# Nanobody mutations against a Chloropicon Complex 1 LYR protein

The target is the Complex 1 LYR protein domain-containing protein from Chloropicon.

Target sequence: MASSTQVGHLFRQYMRAAQKFPDVNVREFLKRRGREEFRKHANETDGTKLKKIITEGEKSIAMIERTSLVYGIYAPKHPSVLMK

Starting nanobody, numbered sequentially: QVQLVESGGGSVQAGGSLRLSCAASGNILGIVAMGWFRQGPGKEREGVASIDLPRNKTYYTDSVKGRFTISQDNAKNTIYLQMNSLKPEDTAMYFCAGAQLGVRNLLLPSEMDYWGRGTQVTVSS

Folding the sequences together gives this model.
């Protein structure tokens, strides 16, 4: 059964995952977005909506953790370099 | 699930302007890039303009540089495409797209994880 306590635990897990990200711009972006998104759900009481919040949050955490682990091997490359 | 909702498409005469918007909602926590892609008649989908959200850094395909400007409103999780000096060659279905952490080339359609349904832009001569 999904609950507000589980959402609070999930938020702490998300913030720990975001804090591990090496790039400062991405780290602070993920942390800010996390605070904003989890705050929107602070008063949610509908069990179906809570379950969805938990499930989607867990997927996001897993993605952040996987990307954080491989970041040093693959740095994102942006198409900002134009051949002249 | 992620929803990308586009607006602002339509018909204009050559030389005209349009402004597209795309609002992202749902599980957006891992989305770090968004952009505009287009598919013209008989052509493959191509990147037009993209933005690295954490760094607010923009990228454009050569044919739109100086005419199109992509921007973001972080508070609304929305990106915009200001299209000026429109040409008949810009006629296409325009799609909003988003990418998760790990994206490398922000103008490649194959690197986008989420897509909007598209909005038609038609530029008459």
């Amino acid at each position: 059964m999904a609950s507000s306590t589980q959402v609070g635990h999930l938020f702490r897990q998300y913030m720990r995952a975001a804090q591990k990200f090496p790039d400062v711009n991405v780290r602070e972006f993920l942390k800010r977005r996390g605070r904003e998104e989890f705050r929107k759900h602070a008063n949610e009481t509908d069990g179906t909506k809570l379950k969805k919040i938990i499930t989607e949050g867990e997927k996001s955490i897993a993605m952040i953790e996987r990307t954080s682990l491989v970041y040093g091997i693959y740095a994102p490359k942006h198409p900002s370099v134009l051949m002249k | 699930q992620v929803q990308l909702v586009e607006s602002g498409g339509g018909s204009v005469q050559a030389g005209g302007s349009l402004r597209l918007s795309c609002a992202a909602s749902g599980n957006i926590l891992g989305i770090v890039a968004m952009g505009w892609f287009r598919q013209g008649p008989g052509k493959e989908r191509e990147g037009v303009a993209s933005i690295d959200l954490p760094r607010n850094k923009t990228y454009y395909t050569d044919s739109v540089k100086g005419r199109f400007t992509i921007s973001q409103d972080n508070a609304k999780n929305t990106i915009y495409l200001q299209m000026n000096s429109l040409k008949p060659e810009d006629t296409a279905m325009y799609f909003c797209a988003g990418a998760q952490l790990g994206v490398r080339n922000l103008l490649l359609p194959s690197e986008m994880d989420y897509w909007g349904r598209g909005t038609q832009v038609t530029v008459s001569s």

Every structure and outcome described here is a computed prediction, and none rests on a binding measurement.

## Step 1: I28→V and L101→G

With I28→V in CDR1 and L101→G in CDR3, the nanobody ranks far lower than the start, which remains the working design. I28 originally rests against target R33 and E37, and L101 against target F21, I64 and T67. The variant cannot be placed reliably. Both mutations remove hydrophobic surface, but their effects cannot be separated.

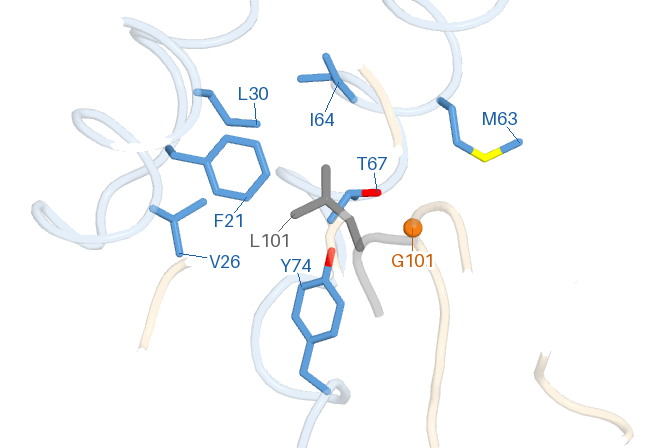
L101→G near target F21, I64 and T67, with the old side chain gray, the new orange and target residues blue. Throughout, dashed lines are the polar contacts of just the one model drawn; the text follows the consensus of the predictions, so the two can differ.

## Step 2: I28→F and L29→W

The CDR1 pair I28→F and L29→W ranks lower and is discarded. F28 holds target R33 but loses E37, while W29 keeps target Y14, E37 and S60 and trades R33 and F38 for G57. Binder N27 also loses its hydrogen bond to the target E56 backbone. One or both rings may be too bulky here.

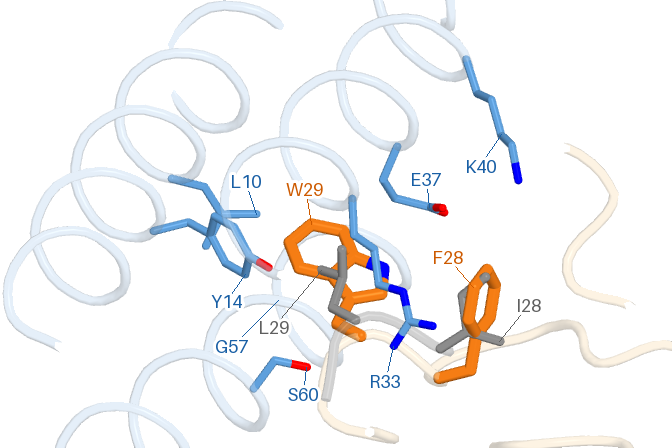
I28→F and L29→W with target Y14, R33, E37, G57 and S60.

## Step 3: R104→G

R104→G in CDR3 is expected to hurt, so arginine stays. Its long side chain lies against target Y74, whereas glycine only grazes target P76 and K77. New contacts elsewhere, from binder V32 to target F29 and binder R55 to target Y71, apparently do not compensate.

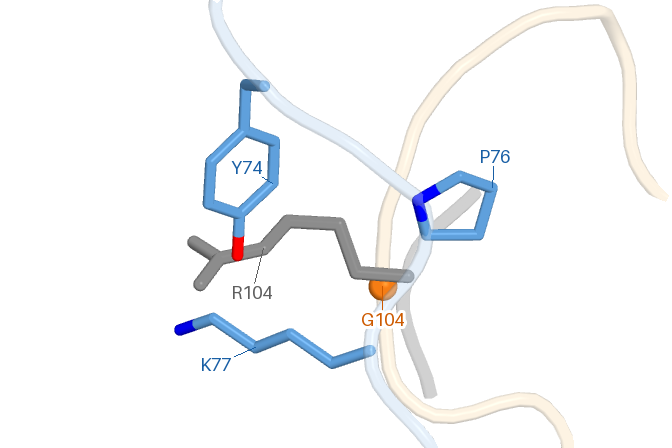
R104→G with target Y74, P76 and K77.

## Step 4: G30→D

G30→D in CDR1 ranks higher and enters the working design. Glycine scarcely reaches target M63, but aspartate sits against both M63 and S60, plausibly filling a gap beside a polar hydroxyl. The pose shifts, and binder L29, Y59 and Q100 lose contact with target R33, H78 and M63, respectively.

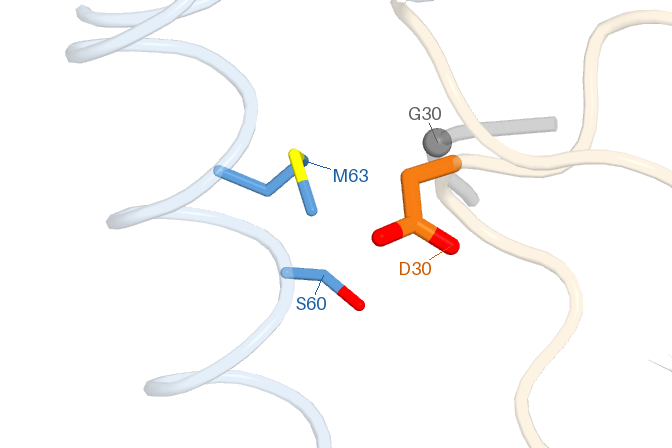
G30→D with target S60 and M63.

## Step 5: P54→K

P54→K in CDR2 is expected to hurt greatly and is rejected. Proline nestles against target N25, V26 and F29, while the lysine variant has no dependable placement. A compact ring that stiffens the loop probably suits this partly hydrophobic patch better than a flexible, charged chain.

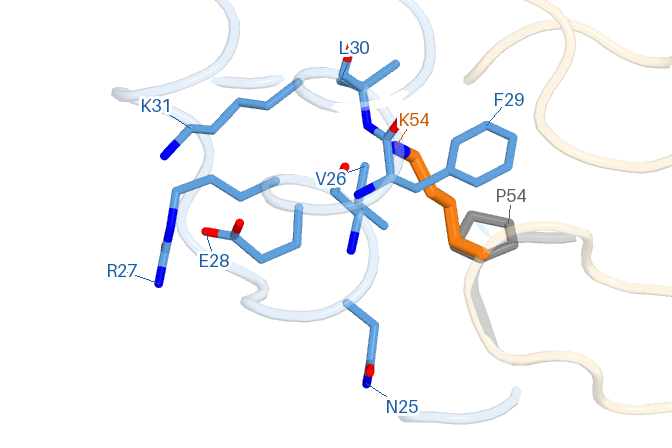
P54→K laid onto the earlier pose, near target N25, V26 and F29.

## Step 6: L29→F

The design carrying L29→F ranks far lower, and leucine is retained. Both side chains reach target Y14, E37 and S60, but phenylalanine touches G34 instead of F38. The pose moves and binder D30 leaves target S60, suggesting that a flat ring fits this site poorly despite being hydrophobic.

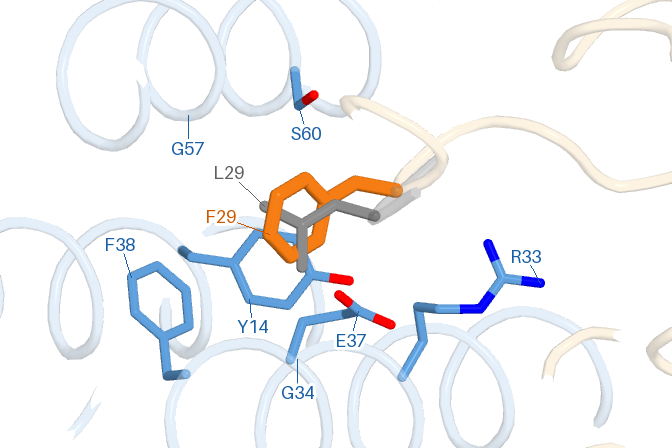
L29→F with target Y14, G34, E37, F38 and S60.

## Step 7: L53→F and L106→I

Together, L53→F in CDR2 and L106→I in CDR3 are expected to help, and both are carried forward. Position 53 still meets target F29, now with the possibility of aromatic contact. I106 gives up leucine's contact with target L82, and binder Y59 reaches target M83 in a shifted pose. Neither mutation can be credited alone.

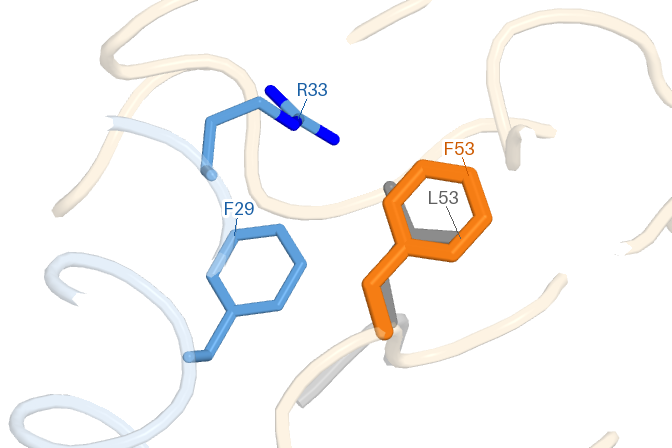
L53→F with target F29 and R33.

## Step 8: D30→G

The reversion D30→G ranks lower, leaving aspartate in place. Glycine loses target S60 and only brushes M63. The pose shifts, adding a hydrogen bond from binder N27 to target E56 and restoring binder L29's contact with target R33. Nevertheless, the result agrees with step 4 on the value of D30.

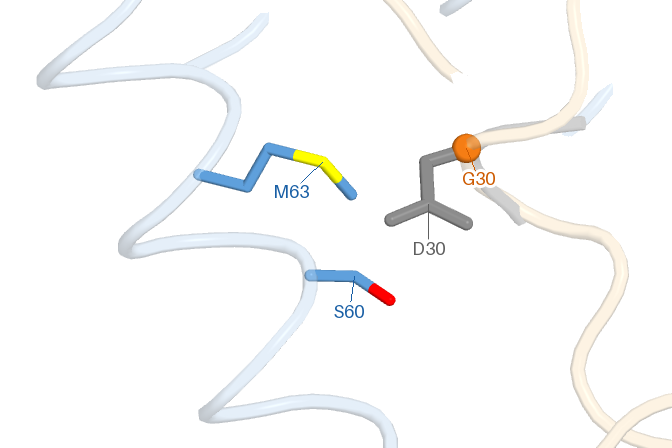
D30→G with target S60 and M63.

## Step 9: L29→V and F53→L

Combining L29→V with F53→L is expected to hurt, and neither is kept. Position 53 touches target F29 either way, but the shorter V29 loses target F38 and S60 while gaining R33. As the pose moves, binder N27 loses both hydrogen bonds and I28 leaves target E37. These losses point toward valine, although the pairing leaves that uncertain.

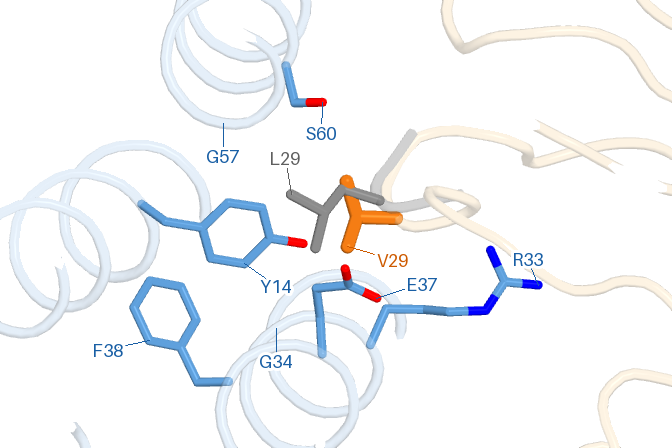
L29→V with target Y14, R33, E37, F38 and S60.

## Step 10: N27→K

N27→K in CDR1 ranks far lower than the working design and is dropped. Asparagine hydrogen-bonds to target S60 and the E56 backbone. Lysine merely leans on E56, forming no salt bridge despite their opposite charges. Its long, charged side chain may be hard to accommodate here.

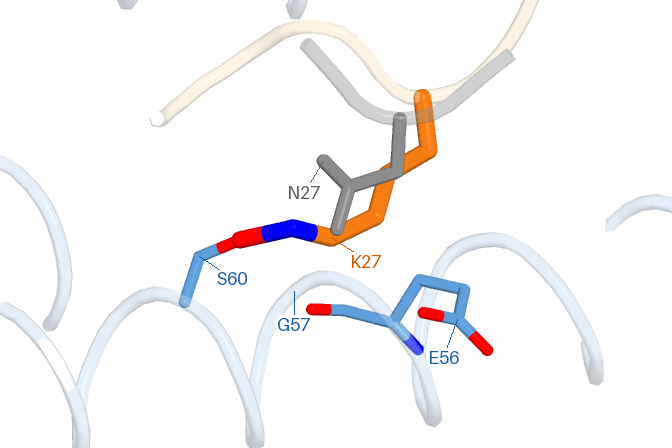
N27→K with target E56, G57 and S60.

## Step 11: I28→S

A large penalty is expected from I28→S, so isoleucine remains. The backbone hydrogen bond to target R33 survives, but the side-chain packing against R33 and E37 disappears. The carbon stems of these charged residues probably offer a nonpolar surface that small, polar serine cannot cover.

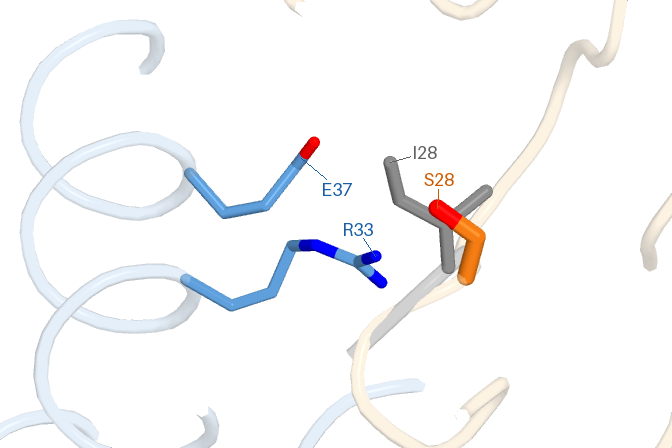
I28→S with target R33 and E37.

## Step 12: D30→F

D30→F ranks far lower and is not adopted. Phenylalanine touches the same target residues as aspartate, S60 and M63, but binder I28 loses its packing against target R33, and binder L29 exchanges target F38 for R33. The ring seems to fill the site at its neighbors' expense.

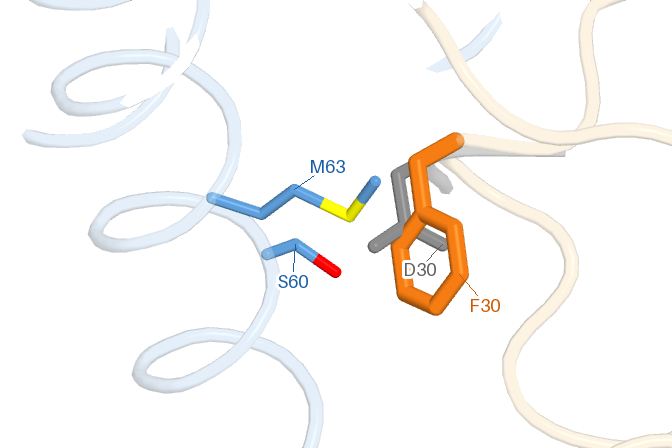
D30→F with target S60 and M63.

## Step 13: V32→Y

V32→Y in CDR1 is expected to hurt substantially, and valine stays. Tyrosine keeps valine's contact with target F29 and adds L30. However, binder N27 loses both hydrogen bonds and binder L29 leaves target Y14, so the extra bulk probably unseats the rest of the loop.

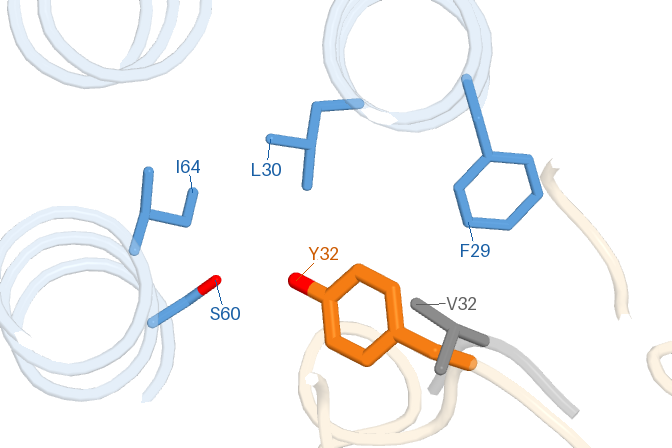
V32→Y with target F29, L30, S60 and I64.

## Step 14: N27→G

N27→G ranks about level with the working design, which keeps asparagine. Glycine loses target S60 but bonds to target E56 through its own backbone, and binder L29 and V32 gain target R33 and L82 in a shifted pose. Asparagine's side-chain bonds thus appear replaceable, so their loss alone probably does not explain step 10.

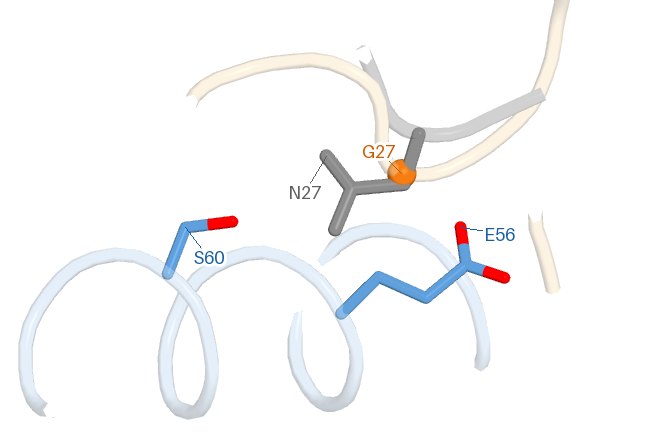
N27→G with target E56 and S60.

## Step 15: L29→N

With L29→N the design ranks far lower, and the mutation is set aside. Leucine contacts target Y14, E37, F38 and S60, whereas the variant has no reliable position on the target. Asparagine is similar in size, which suggests that this aromatic-lined site needs hydrophobicity as well as shape.

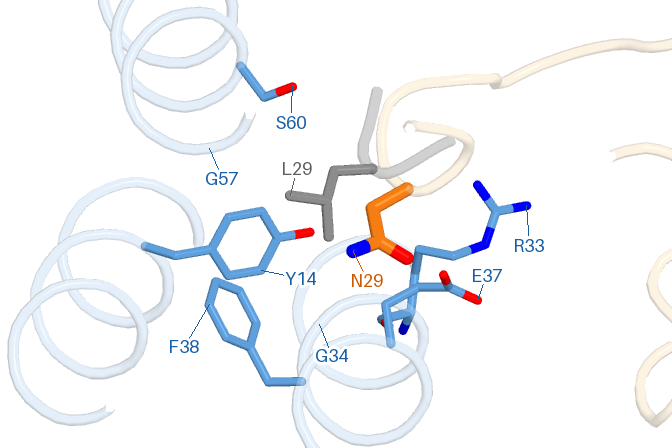
L29→N laid onto the earlier pose, near target Y14, E37, F38 and S60.

## Step 16: I31→T

I31→T in CDR1 is expected to help and joins the working design. Both residues hydrogen-bond to target R33 through the backbone, so their own contacts do not explain the gain. Binder D30 acquires a hydrogen bond to target S60, while Y59 leaves target M83. The smaller, more polar threonine may let the loop settle more favorably.

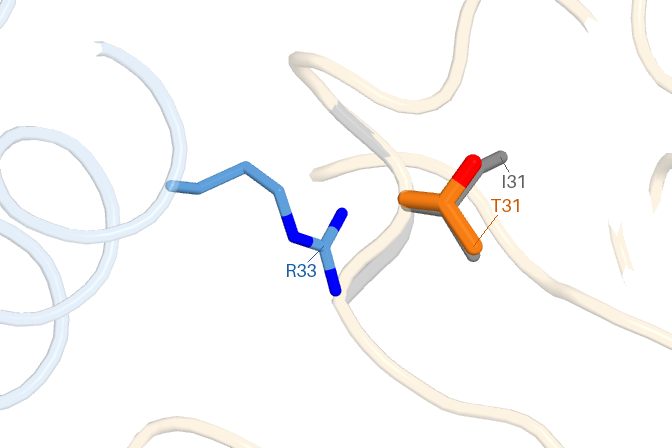
I31→T with target R33.

## The final design

The best design carries G30→D, I31→T, L53→F and L106→I. It ranks far higher than the start, and its interface is predicted with confidence.

Final sequence: QVQLVESGGGSVQAGGSLRLSCAASGNILDTVAMGWFRQGPGKEREGVASIDFPRNKTYYTDSVKGRFTISQDNAKNTIYLQMNSLKPEDTAMYFCAGAQLGVRNILLPSEMDYWGRGTQVTVSS

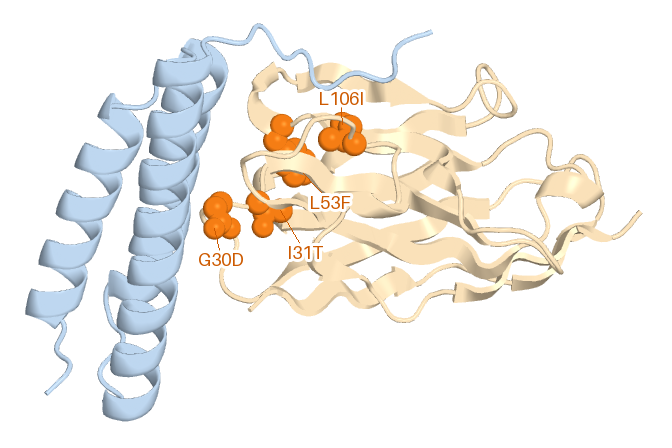
The final complex, with the target pale blue, the binder pale orange and side chains differing from the start as orange spheres.

## What the target wants from a binder

The predictions favor a closely fitted CDR1 against the target's helices. Binder position 29 prefers leucine, which meets target Y14, E37, F38 and S60, and position 28 suits isoleucine against target R33 and E37. Position 30 favors aspartate beside target S60 and M63. Threonine is preferred to isoleucine at 31, where the backbone bonds to target R33, and compact valine suits 32, against target F29. Position 27 accepts asparagine or glycine beside target E56.

In CDR2, the predictions favor proline at 54 against target N25, V26 and F29. F53 also meets target F29, though its benefit is never isolated, and R55 forms a salt bridge with target D23 that no mutation tests. In CDR3, L101 covers target F21, I64 and T67, but is changed only in a pair. Arginine is favored over glycine at 104, although its contact with target Y74 is not among those of the final interface.

The substitutions to avoid, according to these predictions, are aromatic rings at binder positions 29, 30 and 32, small polar residues at 28 and 29, glycine at 30, and lysine at 27 and 54. Added bulk appears costly wherever it disturbs neighboring CDR1 contacts.